Scientist: What is the target?

Colleague: A putative bacterial alcohol dehydrogenase, possibly just one domain of it. The site combines a largely hydrophobic helical surface with neighbouring strands and loops. All structures and outcomes here are computed, not measured.

Scientist: The target sequence is MNNFNLHTPTRILFGKGAIAGLREQIPHDARVLITYGGGSVKKTGVLDQVLDALKGMDVLEFGGIEPNPAYETLMNAVKLVREQKVTFLLAVGGGSVLDGTKFIAAAANYPENIDPWHILQTGGKEIKSAIPMGCVLTLPATGSESNAGAVISRKTTGDKQAFHSAHVQPVFAVLDPVYTYTLPPRQVANGVVDAFVHTVEQYVTKRLMPKFRTVSQKAFC

Our starting design, a helical minibinder of 66 residues, is SDELMDEAFFTLVDSFFLAMKKQDPEAISEFAGQNAAFDYALNNDASDEALRQIISNLRKILRRLQ

This is the structural model for those sequences.
């Protein structure tokens, strides 16, 4: 498998051992909060590899982000970010952790006199800034690592809403396929099918639809 | 280039179906990484060099599974 780096809004570090490039992507004077979900990244040694790659940096941890990331849980992380003056967020896990971290990034910079649920109520349109973030992915990509959207649940109301903002687009994503080998095969396969279907849909939209539309527009002009 | 983008896409399709048919966890995981790279390339006007790397990696998956 050949490793490669793609460089535009979100830098992709792909390949076996890509974690070695992680430190260079983060300002060396940053106070980093590592976010993660349940215990799997600890049991597989992924979190240990992240901590080793960031050795000597100012690093904090926040775990327990649910598979359907919950507003109530994420607000505990927002409090930690504000109190500890965290300057960079690093999501370690899958799309749920990444979506939750996008919310934390925006909410931590949101006006303190406004309930950050307002981010979801306005679809992210009122976000003015966010704490910069990157990710280390342990599940097949669903596009979340390279896009600006997230889906958040609120347990107390049963609400599940999305927001989008360029401010929460990750600045980098580390994708080491070895990290996915320790996941249950069914979970990996289901995520891969979903990602592939999204890619086919985008290929049709970006490659066929614009070409078709461009030809039609020229014919009418 | 348009030709390399189309070649990458159809190689991706071939790799997907073979990896799913074989149910090889390593191949499925490697495919997922190339699918993410291709999705990124599609959305961000990736260079021909990046597309050739994606194609090369996908063809290695195909060869290993055959």
């Amino acid at each position: 498998m050949n490793n490669f780096n793609l460089h535009t809004p979100t830098r992709i570090l792909f390949g076996k051992g890509a974690i070695a490039g992680l430190r260079e992507q983060i300002p060396h004077d940053a106070r980093v909060l590592i976010t993660y979900g349940g215990g799997s990244v600890k049991k597989t040694g992924v979190l240990d590899q992240v901590l080793d790659a960031l050795k000597g940096m100012d690093v904090l941890e926040f775990g327990g982000i649910e598979p359907n990331p919950a507003y109530e849980t994420l607000m505990n992380a927002v409090k930690l970010v504000r109190e500890q003056k965290v300057t960079f967020l690093l999501a370690v896990g899958g799309g749920s952790v990444l979506d939750g971290t996008k919310f934390i990034a925006a909410a931590a910079n949101y006006p303190e006199n406004i309930d950050p649920w307002h981010i979801l109520q306005t679809g992210g349109k009122e976000i003015k800034s966010a704490i910069p973030m990157g990710c280390v992915l342990t599940l097949p990509a669903t596009g979340s690592e390279s896009n600006a959207g997230a889906v958040i649940s609120r347990k107390t109301t049963g609400d599940k809403q999305a927001f989008h903002s360029a401010h929460v687009q990750p600045v980098f994503a580390v994708l080491d396929p070895v990290y996915t080998y320790t996941l249950p095969p069914r979970q990996v396969a289901n995520g891969v099918v979903d990602a592939f279907v999204h890619t086919v849909e985008q290929y049709v939209t970006k490659r066929l639809m614009p070409k078709f539309r461009t030809v039609s527009q020229k014919a009418f002009c | 280039s348009d030709e390399l983008m189309d070649e990458a896409f159809f190689t991706l399709v071939d790799s997907f179906f073979l990896a799913m048919k074989k149910q090889d966890p390593e191949a499925i995981s490697e495919f997922a990484g190339q699918n993410a790279a291709f999705d990124y390339a599609l959305n961000n006007d990736a260079s021909d060099e990046a597309l050739r790397q994606i194609i090369s990696n996908l063809r290695k998956i195909l060869r290993r599974l055959q």

The first trial changes binder methionine 20 to asparagine, asparagine 35 to methionine and asparagine 43 to lysine. What happens?

Colleague: That is predicted to be deleterious, so the starting design stays. Originally, Met20 touches target Val192, Asn35 hydrogen-bonds to Thr199 and the Ala195 backbone, and Asn43 bonds to Gln202. The variant cannot be placed reliably. Methionine cannot replace Asn35's polar bonds, but any of the edits could be responsible.

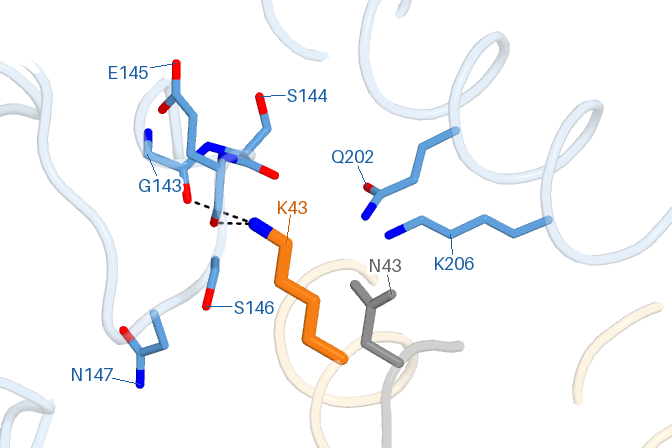
Asparagine 43 to lysine near target Gln202 and Ser146, with the old side chain gray, the new orange and target residues blue. In every panel, a dashed line is a polar contact in that particular model; the description keeps to bonds found in a majority of the models.

Scientist: What about tyrosine 40 to isoleucine and leucine 42 to lysine, both in the binder's second helix?

Colleague: The pair is predicted to be beneficial and becomes the best design so far. Tyr40 lay against target Thr10, whereas Ile40 reaches Ile12 and Ser146. Lys42 stays against Tyr203, like the leucine, and adds hydrogen bonds to Gln202 and, through its backbone, Arg207. Lysine's greasy stem and polar tip plausibly suit this mixed surface, though the credit is shared.

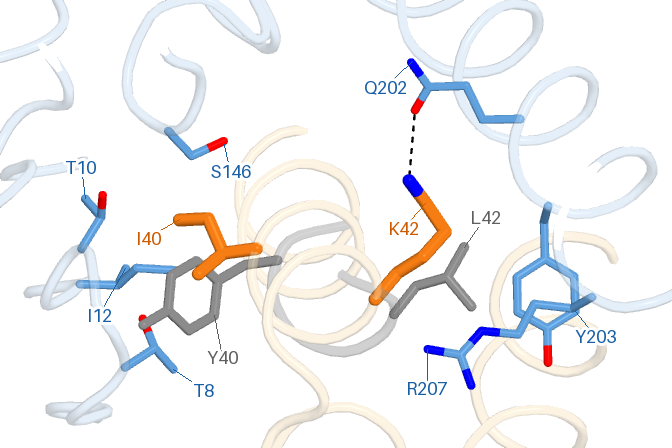
Tyrosine 40 to isoleucine and leucine 42 to lysine, with target Ile12, Ser146, Gln202 and Tyr203.

Scientist: And leucine 12 to valine with glutamate 26 to threonine?

Colleague: These are predicted to be neutral and are not kept. In the first helix, Val12 preserves the leucine's contact with target Phe196. Thr26 only grazes Tyr181, where the glutamate rested. Both positions seem to tolerate something smaller.

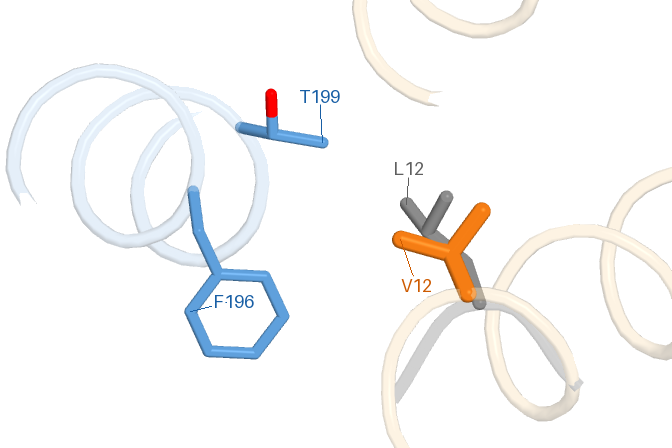
Leucine 12 to valine, with target Phe196 and Thr199.

Scientist: How do phenylalanine 16 to isoleucine and alanine 36 to lysine fare?

Colleague: They are predicted to be strongly deleterious, leaving no dependable binding arrangement. Phe16 had covered target Val192, Val193 and Phe196, and Ala36 sat against Leu175. Isoleucine may cover that patch poorly, while lysine brings bulk and charge to a hydrophobic contact.

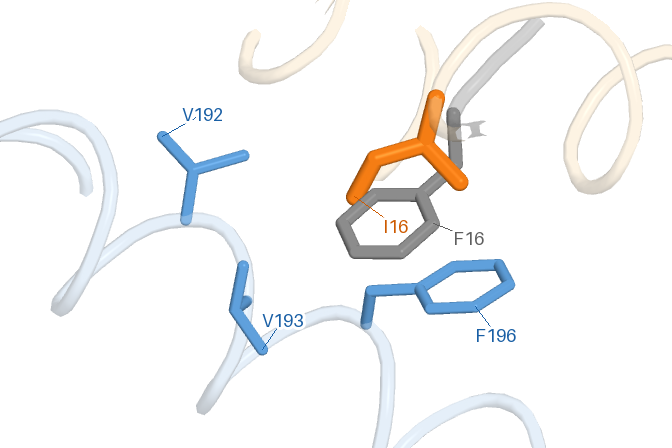
Phenylalanine 16 to isoleucine, with target Val192, Val193 and Phe196.

Scientist: Suppose we change phenylalanine 9 to tyrosine and serine 29 to arginine.

Colleague: That is predicted to be highly deleterious, and the binder's position becomes uncertain. Phe9 had rested on target Val200 and Tyr203, where an added hydroxyl might lack a partner. Ser29 hydrogen-bonded to Thr180 beside Tyr181, a spot that may be too tight for arginine.

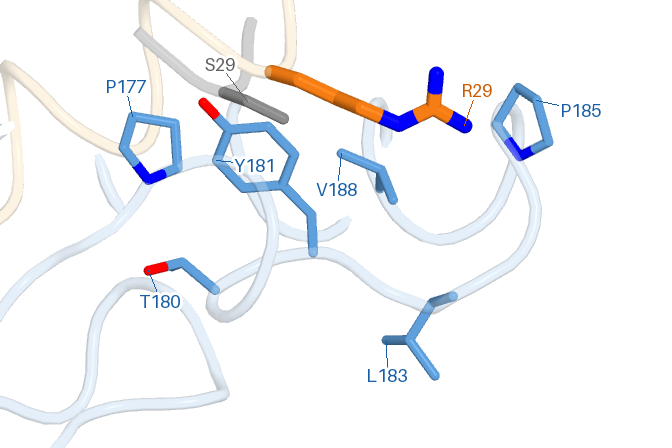
Serine 29 to arginine, with target Thr180 and Tyr181.

Scientist: What about isoleucine 28 to leucine and lysine 42 to serine?

Colleague: The combination is predicted to be deleterious. Ile28 sat against target Val192, which leucine merely brushes. Ser42 loses the lysine's bonds to Gln202 and Arg207 and hardly meets Tyr203, probably because it is too short. Binder Asp39 also lets go of Thr199.

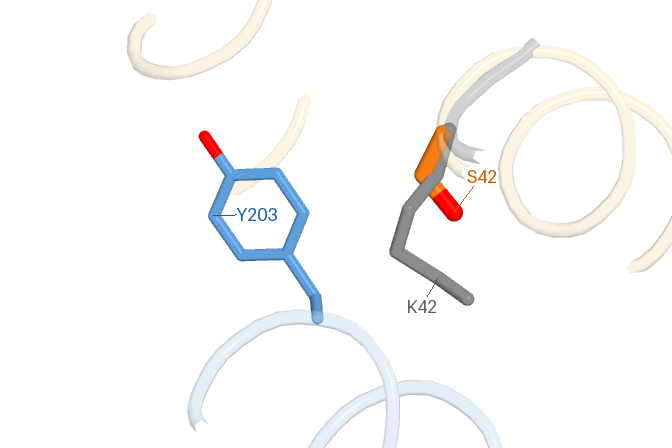
Lysine 42 to serine beside target Tyr203, with the old binder laid onto the new pose.

Scientist: And alanine 32 to histidine, glycine 33 to asparagine and alanine 36 to phenylalanine?

Colleague: Together they are predicted to be severely deleterious, with no trustworthy placement. The alanines had touched target Pro140 and Leu175, while Gly33 skimmed Phe14 and Leu175. Rings in place of those methyl groups could hold the second helix off the surface.

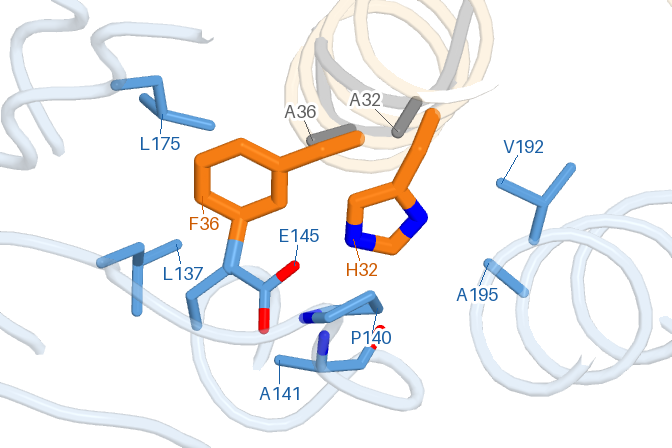
Alanine 36 to phenylalanine and alanine 32 to histidine, with target Pro140 and Leu175.

Scientist: What comes of glutamate 26 to arginine, glycine 33 to methionine and glutamate 49 to aspartate?

Colleague: This set is predicted to be beneficial, and all are carried forward. Where glycine offered almost nothing, Met33 lies among target Phe14, Leu137, Leu175, Asp176 and Pro177. Arg26 keeps the glutamate's contact with Tyr181, and position 49, in the third helix, has no stable partner before or after. Filling a mostly hydrophobic hollow is the likeliest explanation, though that edit is not isolated.

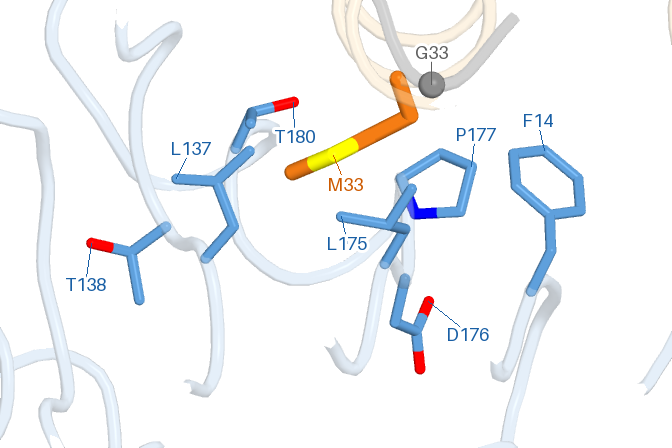
Glycine 33 to methionine, with target Phe14, Leu137, Leu175 and Pro177.

Scientist: How about aspartate 6 to asparagine with isoleucine 40 to threonine?

Colleague: That trial is predicted to be strongly deleterious. In the first helix, Asn6 keeps the hydrogen bonds to target Tyr203 but loses the salt bridge to Lys211. Thr40 still meets Thr10 and Ile12, leaves Glu145 and gains hydrogen bonds to Ser146. Those bonds apparently cannot offset the lost charge, the reduced hydrophobic bulk, or both.

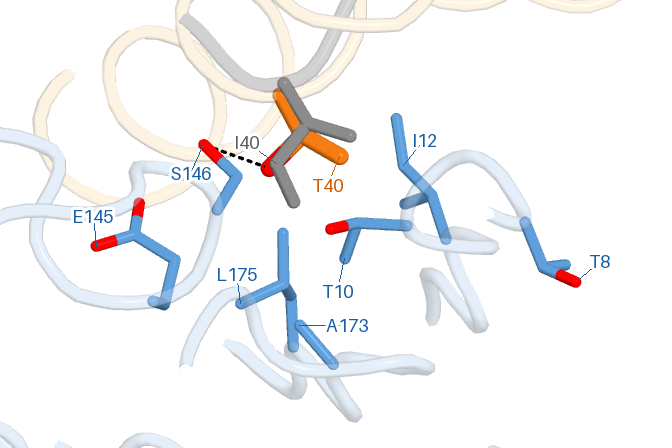
Isoleucine 40 to threonine, with target Thr10, Ile12, Glu145 and Ser146.

Scientist: And methionine 5 to glutamine, valine 13 to alanine and lysine 42 to leucine?

Colleague: These are predicted to be deleterious. Gln5 hydrogen-bonds to target Tyr203 but gives up the methionine's packing against it and Arg207. Ala13 still touches Phe196. Leu42 lies against Gln202, Tyr203 and Lys206 without the lysine's hydrogen bonds, which again suggests that a long side chain with a polar end suits this position.

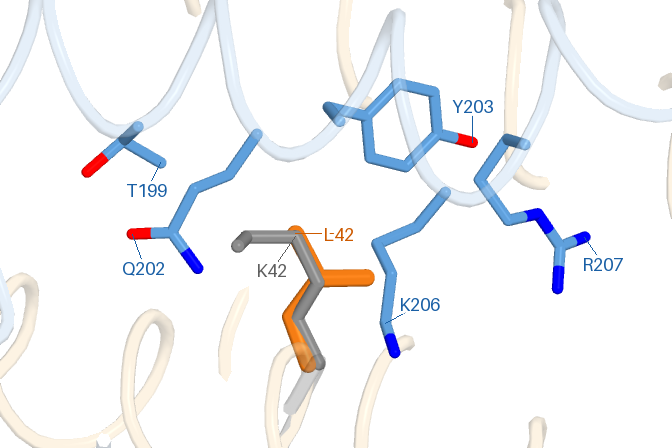
Lysine 42 to leucine, with target Gln202, Tyr203, Lys206 and Arg207.

Scientist: What if we change methionine 33 to alanine and aspartate 39 to leucine?

Colleague: The change is predicted to be deleterious. Ala33 retains only target Phe14, largely vacating the hollow. Leu39 removes a like-charge approach to Glu145, but it also loses the hydrogen bond to Thr199, while still touching that residue. Any relief from repulsion seems outweighed.

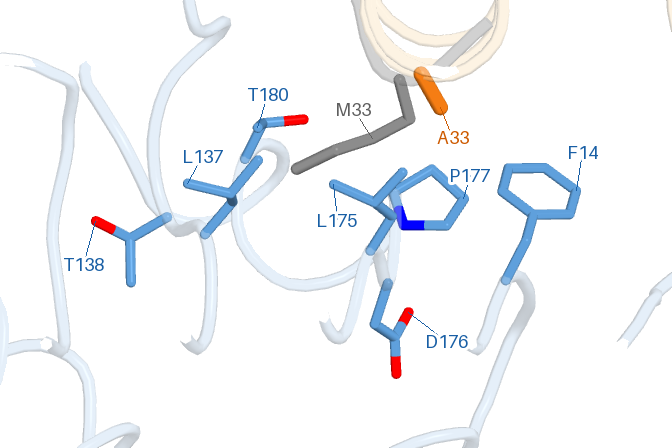
Methionine 33 to alanine, with target Phe14, Leu137, Leu175 and Pro177.

Scientist: How do glutamine 34 to isoleucine and serine 47 to proline compare?

Colleague: They are predicted to be strongly beneficial, giving a new best design so far. Ile34 keeps the glutamine's contact with target Phe14 and adds Met1, both natural partners for a hydrophobic side chain. Ser47 had no lasting contact, and Pro47 only brushes His7 and Thr8, but it may stiffen the loop before the third helix, where Asp49 now meets Leu6. These modest contact changes do not fully explain so large a gain.

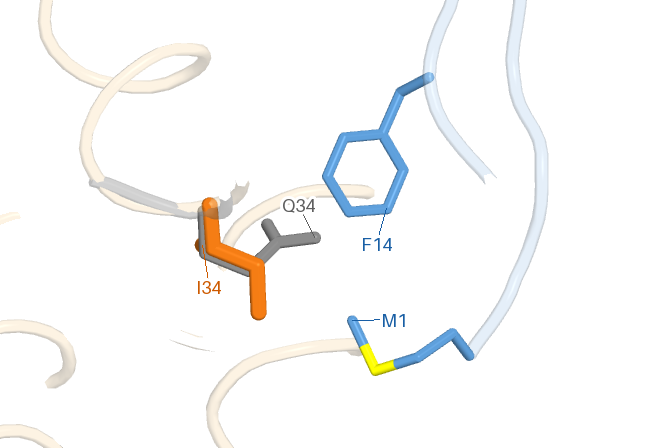
Glutamine 34 to isoleucine, with target Met1 and Phe14.

Scientist: What about isoleucine 40 to histidine, asparagine 44 to methionine and glutamine 53 to phenylalanine?

Colleague: The result is predicted to be highly deleterious. His40 stays near target Ile12 and forms hydrogen bonds to Thr8, Ser146 and the Thr10 backbone. Met44 keeps only Pro9, losing the asparagine's bonds to Gln169 and that same backbone. Phe53 touches Phe4, as the glutamine did. Losing Asn44's bonds may be costly, and extra polar contacts at position 40 again bring no rescue.

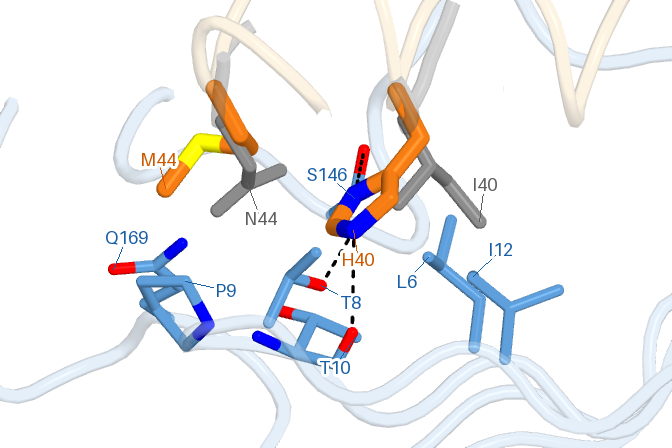
Isoleucine 40 to histidine and asparagine 44 to methionine, with target Thr10, Ile12, Ser146 and Gln169.

Scientist: And methionine 5 to phenylalanine, phenylalanine 31 to isoleucine and asparagine 57 to serine?

Colleague: That combination is predicted to be severely deleterious. Ile31 makes no lasting contact where the ring reached target Val192 and Phe196, a likely cost. Phe5 keeps Tyr203 but trades Arg207 for Lys206. Ser57 holds the bond to the Asn2 backbone while losing the packing against Met1 and Asn2.

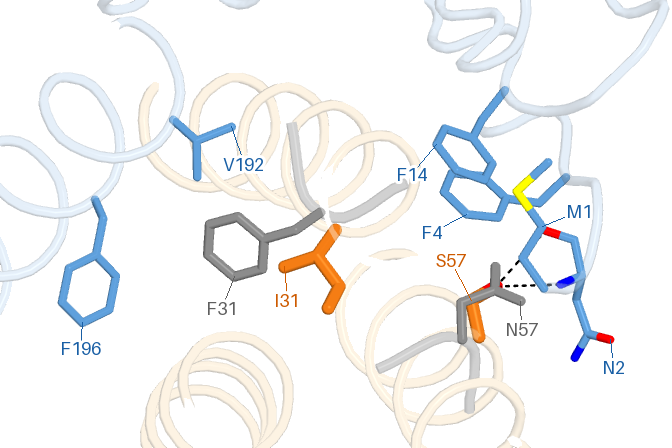
Asparagine 57 to serine and phenylalanine 31 to isoleucine, with target Met1, Asn2, Val192 and Phe196.

Scientist: What happens with aspartate 2 to glutamate, arginine 26 to proline and asparagine 35 to serine?

Colleague: They are predicted to be strongly deleterious. Glu2 gains a salt bridge to target Lys211, which the aspartate scarcely reached, and position 26 only grazes Tyr181 either way. Ser35 loses the hydrogen bond to Thr199, and binder Phe31 slips off Phe196. Serine may be too short, and proline could disturb the second helix.

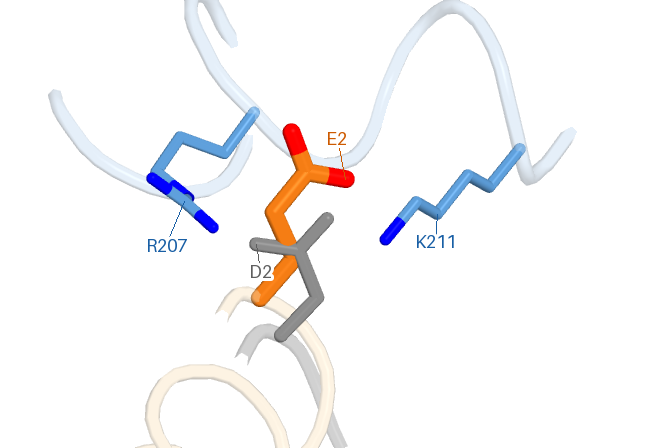
Aspartate 2 to glutamate, with target Arg207 and Lys211.

Scientist: And glutamate 30 to tyrosine with isoleucine 40 to asparagine?

Colleague: This pair is predicted to be highly deleterious, and no credible arrangement emerges. Glu30 had touched target Met1 and Pro177, where tyrosine may be too bulky. Asparagine replaces the hydrophobic side chain that met Thr10, Ile12, Glu145 and Ser146. This fits the other polar replacements at position 40, although each came with another edit.

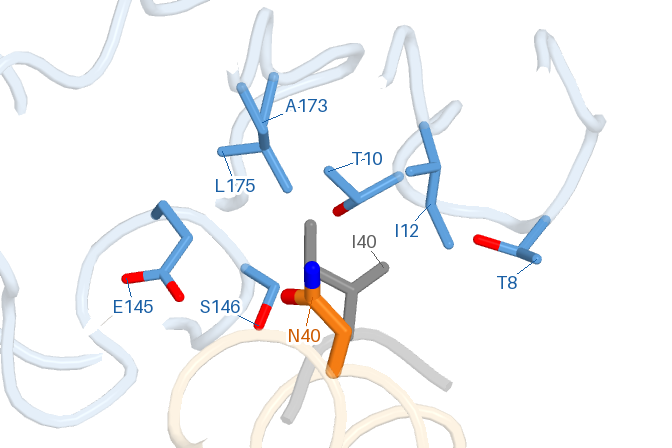
Isoleucine 40 to asparagine near target Thr10, Ile12 and Ser146, with the variant laid onto the earlier design's pose.

Scientist: Which design is best overall?

Colleague: The one carrying Arg26, Met33, Ile34, Ile40, Lys42, Pro47 and Asp49. It is predicted to be far better than the start, with a confidently modelled interface. Its sequence is SDELMDEAFFTLVDSFFLAMKKQDPRAISEFAMINAAFDIAKNNDAPDDALRQIISNLRKILRRLQ

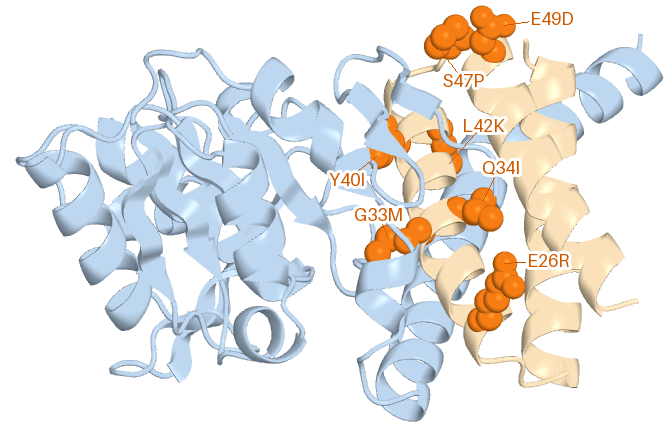
The final complex, with the target pale blue, the binder pale orange and side chains that differ from the start as orange spheres.

Scientist: So what does this target want from a binder?

Colleague: The predictions favor broad hydrophobic coverage, with the caveat that edits always came in groups. Binder Phe9, Phe16 and Phe31 cover the target helix from Val192 to Tyr203. Met33 fills the hollow by Leu137 and Leu175, Ile34 meets Met1 and Phe14, and Ile40 reaches Ile12.

They also favor well-placed polar groups: binder Asp6 paired with target Lys211, Asn35 and Asp39 with Thr199, Lys42 with Gln202, and Asn44 with Thr10 and Gln169. They disfavor large side chains at binder positions 29, 32 and 36, isoleucine in place of the rings at 16 and 31, shortening residues 33 or 42, and polar replacements for Ile40, even ones that add hydrogen bonds.